User: The target is the large ribosomal subunit protein uL18 from the Patescibacteria group, and the binder is an antibody Fv.

Target sequence: MKNTNKKYNYSKYTQKALNDNKNRRIIRSRSALFGTSYCPRLCVFRSNKNIYAQIIDDEKMSTLATSNGELKKAFDVGEKIAIDVIAKKVKKVVFDRRGYKYHGNVKKLAEGARKGGLNF

Starting design: VH: QVQLQQSGAEVKKPGESLKISCEASGYSLLDPYVGWVRQMPGKGLEWMGIINIFDSRTRYSPPFQGQVTITADRSITTAYLEWSSLKASDTAMYYCARQGNGEDSRGFDPWGQGTLVTVSS VL: DIQMTQSPDSLAVSLGERATINCESSQTVYDSFFEKDVLAWYQQKPGQPPKLLISWASTRASGVPDRFSGSGSGTSFTLTISSLQAEDVAVYYCQQLYSAPRTFGQGTRLEIK

In silico complex, binder last:
Amino acid sequence: MKNTNKKYNYSKYTQKALNDNKNRRIIRSRSALFGTSYCPRLCVFRSNKNIYAQIIDDEKMSTLATSNGELKKAFDVGEKIAIDVIAKKVKKVVFDRRGYKYHGNVKKLAEGARKGGLNF
Amino acid sequence: QVQLQQSGAEVKKPGESLKISCEASGYSLLDPYVGWVRQMPGKGLEWMGIINIFDSRTRYSPPFQGQVTITADRSITTAYLEWSSLKASDTAMYYCARQGNGEDSRGFDPWGQGTLVTVSS
Amino acid sequence: DIQMTQSPDSLAVSLGERATINCESSQTVYDSFFEKDVLAWYQQKPGQPPKLLISWASTRASGVPDRFSGSGSGTSFTLTISSLQAEDVAVYYCQQLYSAPRTFGQGTRLEIK
Repeated sequence: MKNTNKKYNYSKYTQKALNDNKNRRIIRSRSALFGTSYCPRLCVFRSNKNIYAQIIDDEKMSTLATSNGELKKAFDVGEKIAIDVIAKKVKKVVFDRRGYKYHGNVKKLAEGARKGGLNF
Repeated sequence: QVQLQQSGAEVKKPGESLKISCEASGYSLLDPYVGWVRQMPGKGLEWMGIINIFDSRTRYSPPFQGQVTITADRSITTAYLEWSSLKASDTAMYYCARQGNGEDSRGFDPWGQGTLVTVSS
Repeated sequence: DIQMTQSPDSLAVSLGERATINCESSQTVYDSFFEKDVLAWYQQKPGQPPKLLISWASTRASGVPDRFSGSGSGTSFTLTISSLQAEDVAVYYCQQLYSAPRTFGQGTRLEIK
């Protein structure tokens, strides 16, 4: 399936009934986790040793801020990236945990980001 | 330091499929955007599209939408450019390049060395 | 889509003289979050990939000689080579990275007069 709109891998609508319904659900799902300059996406990635945060504007396909550190410093990673974008007048994000459970170091990163001032 | 290594030159016939690769070494997971650029013989640079290798979100330039597929494998920090059915007009040099992020730089740096694709009967 | 138009298409400049290449965008490329114009310049020599010269309209990339400078704002941008060297013979491209697609100008060929 081509990811198929001007926001994602949009393609021409085909097979009206079935494709339209499936495409609408995909678009709505991606729109719920879609970052803009006003409300960018706080995205998390975790490896065995490190945790990473990115604040992304999906409309412009650009990264606004990044932070990383050891897993045990996940709170600090979240707090730092929040402070960086608060200084640039970003107040709200949509949190994208990328399929990780909201638990452990992913949760700690989110808590640090809230401590740093981000609303989500 | 990030370095981009592309797969080797390809000689293909019309109608054949092809998947070329762009492997990033020294890649930081903080630099998620890899772009693809076409340069037809004797012509300028054309931005084809971009992928966030982190979450596989893509954006294509309109002339390339539906003509190629950009994918990634984040486990080996590799982006791919794929044709399902090559045309002679696909003969070109293909570059990958990293898009700069944050406040450091906003431009494509570094570039891969290029993959020459030749499609002829 | 933001169209990028370079001028001239080609130019010949004597060694040691100043070369000026212009780039116009069809709309502004100013990013309010970064407070900068998202405009880059590249140099491409025959048989080589492009090389980033300038980002953010005026910021020289690491290792780029001081004779290269970028200026401009809004929709009008300029690359200047203050004293042309033989190794500066290349094709030069501007690119906006404000939005997707990240469009390039058509290129400007620079030669020694």

How does this design sit?

Expert: All structures and outcomes here are computed, and none rests on a binding measurement. Numbering runs sequentially along each chain.

Heavy-chain Leu29, Leu30 and Phe54 lie against the target's sheet around Phe45 and Tyr52. Heavy-chain Asp55 and Arg57 form salt bridges with target Arg41 and Asp58. Both CDR3 loops hydrogen-bond to the backbone of target Lys60 to Thr63, while light-chain Phe33 and Phe34 cover target Leu64.

User: What happens with heavy-chain Leu30His and Arg57Glu plus light-chain Tyr98Trp?

Expert: The modelled interaction gets weaker. His30 hydrogen-bonds to target Thr66 but gives up leucine's packing on Tyr52 and Asn68. Glu57 loses the salt bridge to target Asp58, whose charge it now shares. Trp98 still rests on target Lys60, and the pose shifts.

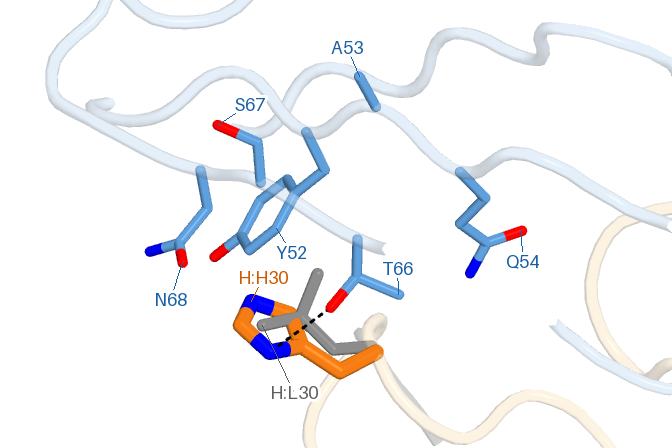
Heavy-chain Leu30His near target Tyr52, Thr66 and Asn68, with the old side chain gray, the new one orange and target residues blue. Each close-up shows one of several predicted models, with close polar atoms joined by dashes; some don't hold up in repeat predictions, and the text doesn't count them.

User: And heavy-chain Asp31Gln with light-chain Arg102His?

Expert: This pair is predicted to be neutral. Asp31 only grazes the target, so there is little to lose. In CDR-L3, His102 keeps arginine's hydrogen bond to the backbone of target Lys60 and drops the one to Met61. The starting design remains the running best.

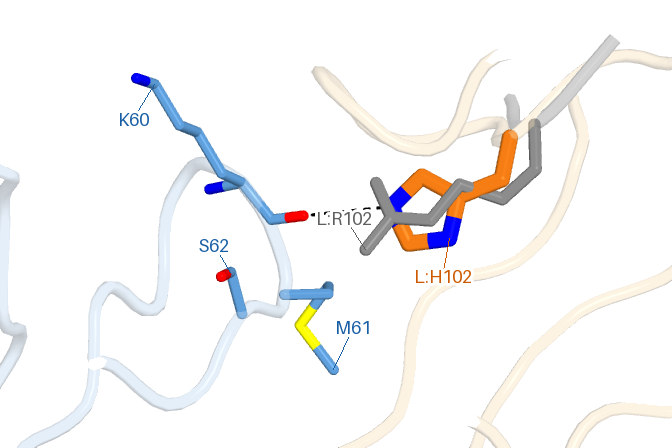
Light-chain Arg102His beside target Lys60, Met61 and Ser62.

User: What about heavy-chain Leu29Ile and Arg59Ile?

Expert: The modelled interaction is essentially unchanged, so neither is kept. Ile29 holds target Phe45 but leaves Tyr52. Ile59 packs on target Met61 without arginine's bonds to the Asp58 and Glu59 backbone. The pose shifts, and a new hydrogen bond from heavy-chain Tyr33 to target Thr63 may compensate.

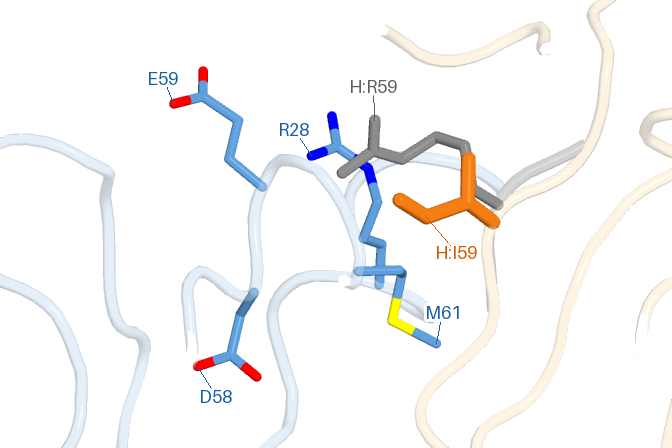
Heavy-chain Arg59Ile near target Asp58, Glu59 and Met61, with the old binder laid onto the new pose.

User: Suppose heavy-chain Leu29Ile comes with Phe54Tyr.

Expert: The modelled interaction gets stronger, and this mutant becomes the running best. Ile29 contacts target Phe45 and Tyr52, and Tyr54 stays on Phe45. Both lose backbone hydrogen bonds, but packing grows elsewhere: heavy-chain Leu30 reaches target Gln54, and light-chain Phe33 reaches target Val85. Better overall seating may explain the gain.

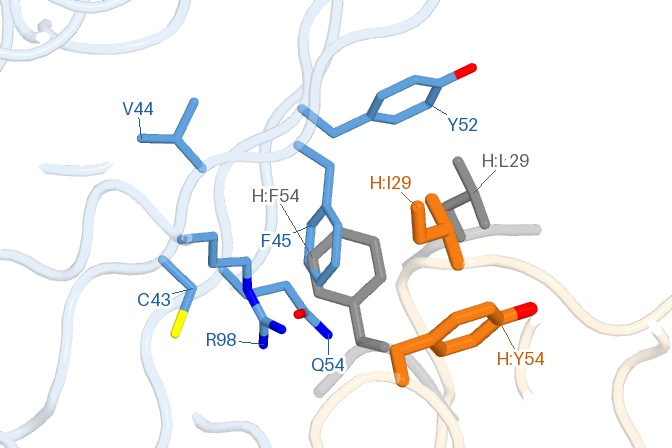
Heavy-chain Leu29Ile and Phe54Tyr around target Phe45, Tyr52 and Arg98.

User: How do heavy-chain Tyr33Leu, Asp55Glu and Thr58Ala fare?

Expert: They are predicted to be deleterious. Leu33 largely abandons the ring's contact with target Met61 and Ser62. Glu55 preserves salt bridges to target Arg41 and Arg98, but the longer acid also approaches Asp96, where repulsion is plausible. Position 58 has little contact either way. The pose moves, and heavy-chain Gln99 loses its bond to target Met61.

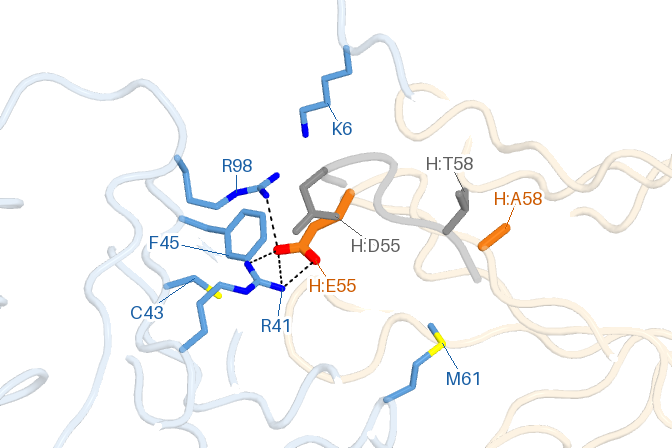
Heavy-chain Asp55Glu and Thr58Ala with target Arg41, Met61 and Arg98.

User: And heavy-chain Thr58Lys with light-chain Tyr98His and Arg102Lys?

Expert: This combination is predicted to be beneficial, and all three substitutions join the running best. Lys102 keeps the backbone bonds to target Lys60 and Met61 and adds a hydrogen bond to Ser62. His98 eases off target Lys60, while Lys58, like threonine, merely brushes Met61. The added bond is a plausible cause, though nothing isolates it.

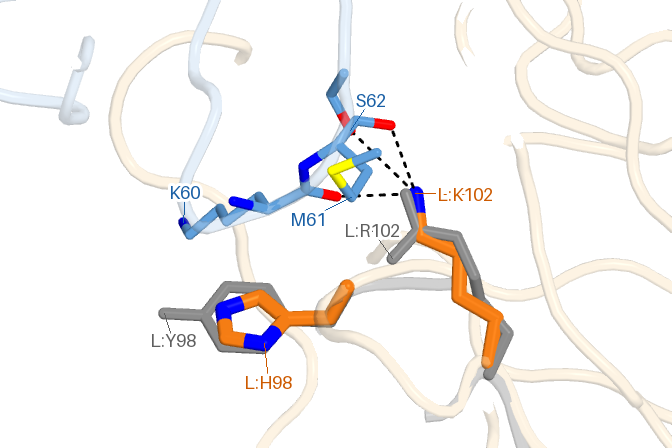
Light-chain Arg102Lys and Tyr98His beside target Lys60, Met61 and Ser62.

User: What follows from heavy-chain Pro32Gly with light-chain Phe33Glu and Phe34Asp?

Expert: The modelled interaction gets much weaker. In CDR-L1, Phe33 covers target Leu64, Val85, Lys88 and Val90, and Phe34 shares Leu64. The acids lose this packing and the pose shifts, suggesting that the patch favors nonpolar surface despite its lysine. Gly32 gives up only marginal contacts but may loosen CDR-H1.

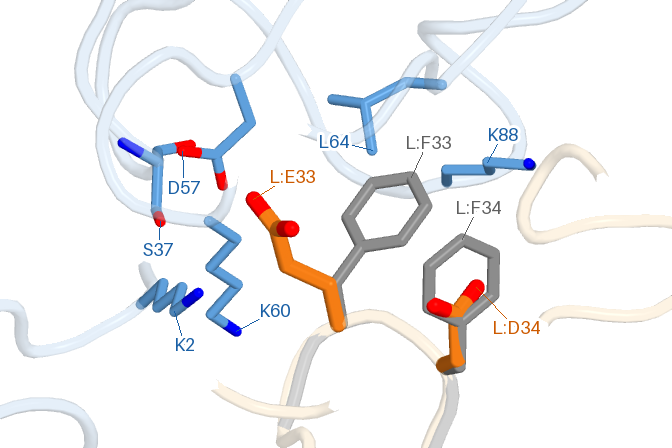
Light-chain Phe33Glu and Phe34Asp near target Leu64 and Lys88, with the old binder laid onto the new pose.

User: What if heavy-chain Ile29Leu and Tyr54Phe restore the original residues?

Expert: The reversal is predicted to be deleterious. Leu29 still packs on target Phe45 and Tyr52, but Phe54 loses Phe45 and the backbone bond to Arg98 that Tyr54 makes in the running best. The extra packing on target Gln54 and Val85 also disappears, supporting the seating explanation.

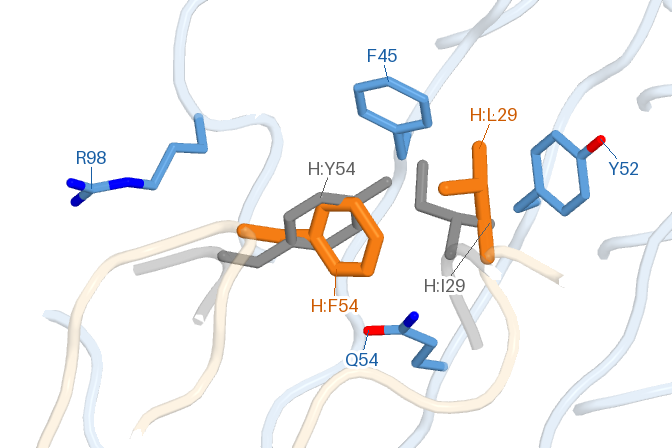
Heavy-chain Ile29Leu and Tyr54Phe around target Phe45, Tyr52, Gln54 and Arg98.

User: How about heavy-chain Pro32Gly, Tyr54Ile and Arg59Asn?

Expert: Together they weaken the modelled interaction. Ile54 leaves target Phe45 and loses the Arg98 bond. Asn59 still meets target Met61 but seems too short to reach the Asp58 and Glu59 backbone. Gly32 again makes no lasting contact.

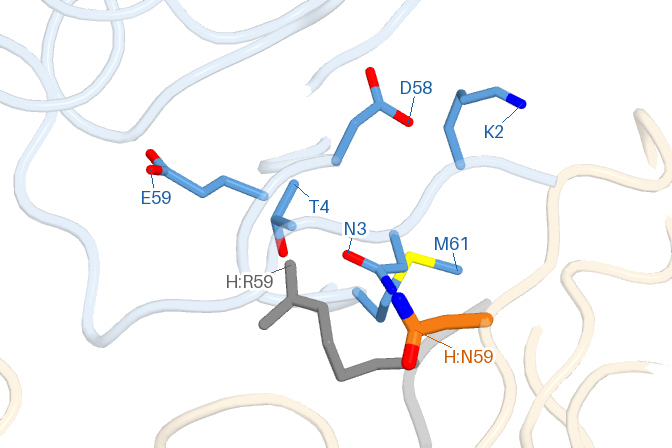
Heavy-chain Arg59Asn near target Asp58, Glu59 and Met61.

User: And heavy-chain Arg57Glu with light-chain Lys102Met?

Expert: The prediction is strongly deleterious. Glu57 forfeits the salt bridge with target Asp58, the packing on Arg41 and the bond to the Leu33 backbone. Met102 resembles lysine in shape but lacks its hydrogen-bond donor, and the bonds to target Lys60, Met61 and Ser62 vanish. Either loss could dominate.

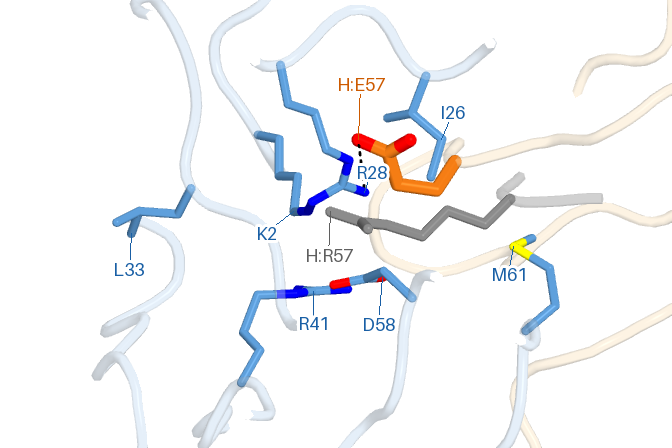
Heavy-chain Arg57Glu among target Leu33, Arg41 and Asp58.

User: What do heavy-chain Tyr54Phe and light-chain Phe34Tyr do?

Expert: The modelled interaction becomes far weaker. Phe54 again loses its hold on target Phe45 and Arg98. Tyr34 keeps the packing on target Leu64 and even bonds to its backbone, so the contacts do not fully explain so large a drop.

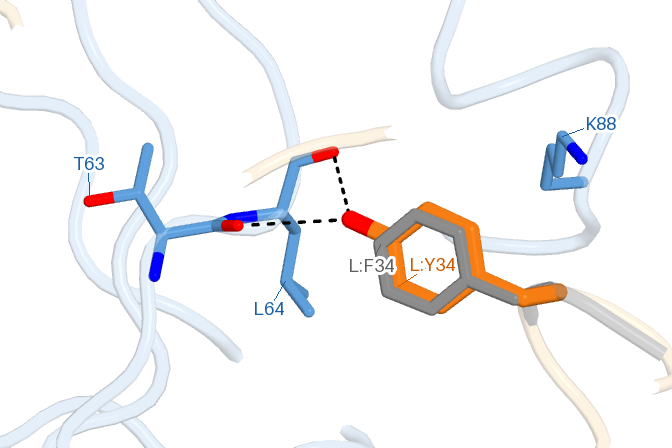
Light-chain Phe34Tyr near target Thr63, Leu64 and Lys88, with the old binder laid onto the new pose.

User: What about heavy-chain Arg59Ile with light-chain Lys102Tyr?

Expert: This mutant is predicted to be deleterious. Ile59 keeps only the target Met61 contact, and Tyr102 bonds only to Lys60. Heavy-chain Gln99 and Arg106 also lose their bonds to target Met61 and Thr63. Since Ile59 appears in an earlier neutral mutant, the bulky tyrosine is the likelier cause.

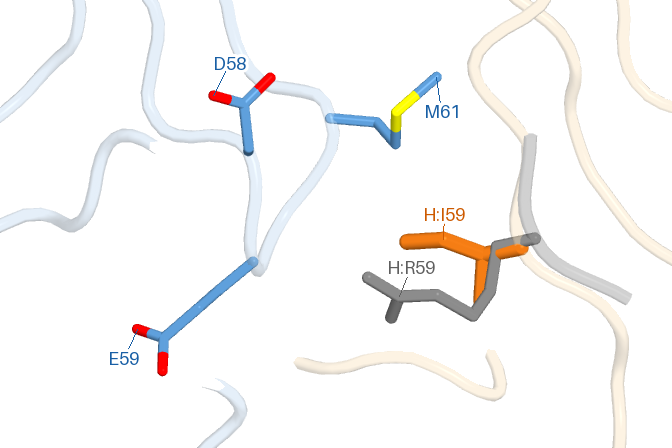
Heavy-chain Arg59Ile beside target Asp58, Glu59 and Met61.

User: And heavy-chain Ile29Val with light-chain Leu97Gln?

Expert: The predicted effect is neutral, leaving the running best in place. The smaller Val29 still packs on target Phe45 and Tyr52 and adds a backbone bond to Gln54. Gln97 gives up a faint touch on target Ser62. Light-chain Lys102 loses its bond to that serine, which therefore seems dispensable here.

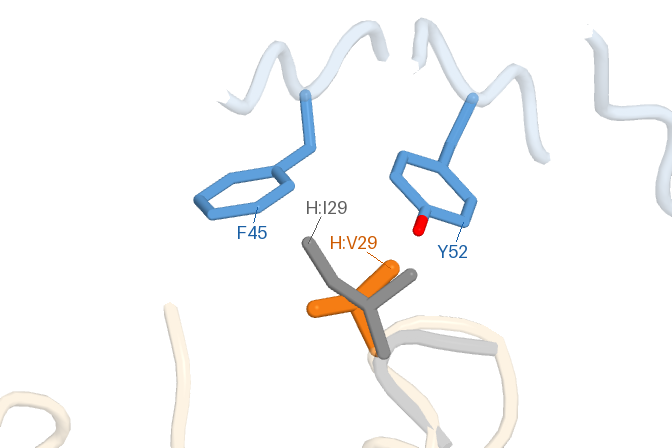
Heavy-chain Ile29Val against target Phe45 and Tyr52.

User: How does heavy-chain Gln99Tyr fare with light-chain Phe34Leu and His98Asn?

Expert: The modelled interaction weakens sharply. Tyr99 trades a bond to the target's Met61 backbone for packing on Ser62, and light-chain Lys102 loses its bonds to both, perhaps through crowding. Leu34 scarcely reaches target Leu64. A new hydrogen bond from Asn98 to target Lys60 does not make up the difference.

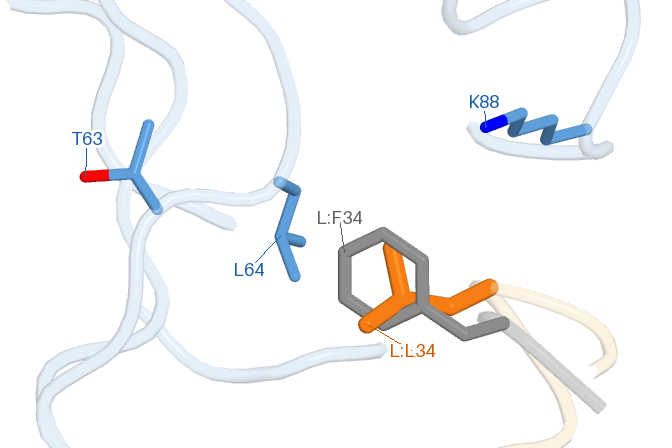
Light-chain Phe34Leu near target Thr63, Leu64 and Lys88.

User: What of heavy-chain Tyr33Phe, Tyr54Asn and Ser56Gly?

Expert: They are predicted to be neutral and are not carried forward. Phe33 covers target Met61 and Ser62 as tyrosine does, suggesting the hydroxyl is optional. Asn54 keeps both the target Phe45 contact and the Arg98 bond, so a ring seems unnecessary there. Position 56 stays clear of the target.

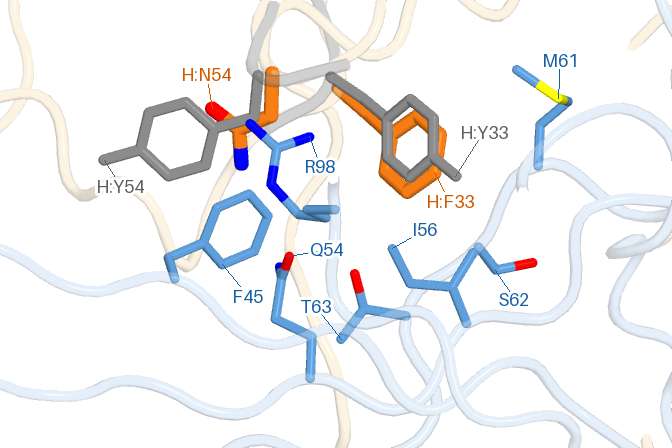
Heavy-chain Tyr33Phe and Tyr54Asn with target Phe45, Met61, Ser62 and Arg98.

User: And heavy-chain Ile50Leu and Arg59Asn with light-chain Leu97Ala?

Expert: The modelled interaction gets weaker. Leu50 and Asn59 both retain contact with target Met61, but arginine's bonds to Asp58 and Glu59 go, and Ala97 falls out of reach. The pose shifts, and light-chain Lys102 lets go of target Met61 and Ser62.

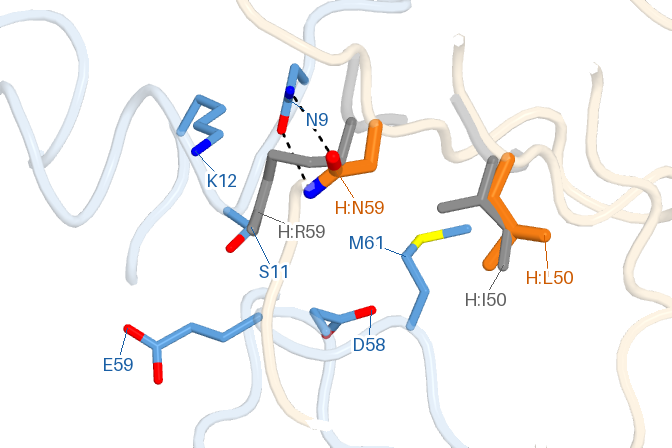
Heavy-chain Arg59Asn and Ile50Leu around target Asp58, Glu59 and Met61.

User: What happens with heavy-chain Asp55Gly and light-chain Asp31Ser?

Expert: Removing these acids is predicted to be deleterious. Gly55 cannot form the salt bridges with target Arg41 and Arg98, and Ser31 loses the one with Lys60. Charge pairing probably matters, though the two sites are not separated.

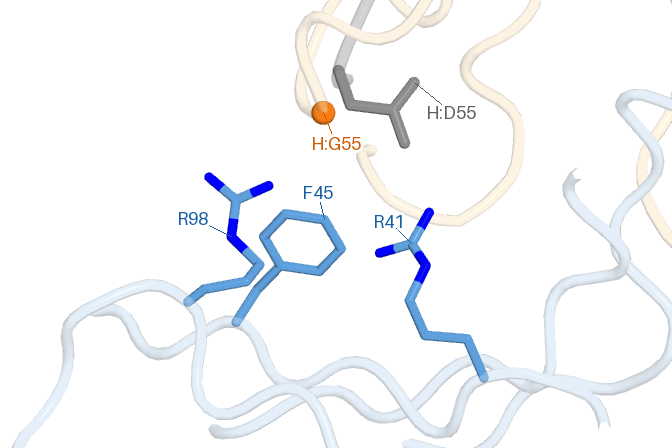
Heavy-chain Asp55Gly near target Arg41, Phe45 and Arg98.

User: Which design is best overall?

Expert: It carries heavy-chain Leu29Ile, Phe54Tyr and Thr58Lys with light-chain Tyr98His and Arg102Lys. Its modelled interaction is much stronger than the starting design's, and the interface is predicted with confidence.

Final design: VH: QVQLQQSGAEVKKPGESLKISCEASGYSILDPYVGWVRQMPGKGLEWMGIINIYDSRKRYSPPFQGQVTITADRSITTAYLEWSSLKASDTAMYYCARQGNGEDSRGFDPWGQGTLVTVSS VL: DIQMTQSPDSLAVSLGERATINCESSQTVYDSFFEKDVLAWYQQKPGQPPKLLISWASTRASGVPDRFSGSGSGTSFTLTISSLQAEDVAVYYCQQLHSAPKTFGQGTRLEIK

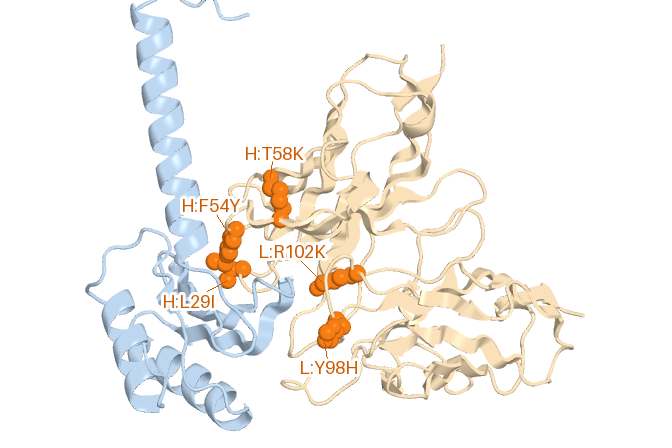
The final complex, with the target pale blue, the binder pale orange and side chains that differ from the start as orange spheres.

User: So what does this target want from a binder?

Expert: The predictions favor nonpolar cover at its edges and hydrogen bonds along its exposed backbone, although every mutant combines substitutions, so individual preferences are inferences.

Around target Phe45 and Tyr52, they favor isoleucine or valine at heavy-chain 29, leucine at 30, and tyrosine or asparagine at 54. The target's Leu64 patch suits light-chain Phe33 and Phe34, and target Met61 suits an aromatic ring at heavy-chain 33.

Along target Asp58 to Thr63, they favor donors: heavy-chain Arg57, Gln99 and Arg106, light-chain Lys102 and, less firmly, heavy-chain Arg59. Heavy-chain Asp55 pairs with target Arg41 and Arg98, and light-chain Asp31 with target Lys60.

The predictions argue against removing those acids, placing an acid at heavy-chain 57, replacing the light-chain phenylalanines, or putting tyrosine at heavy-chain 99 or tyrosine or methionine at light-chain 102.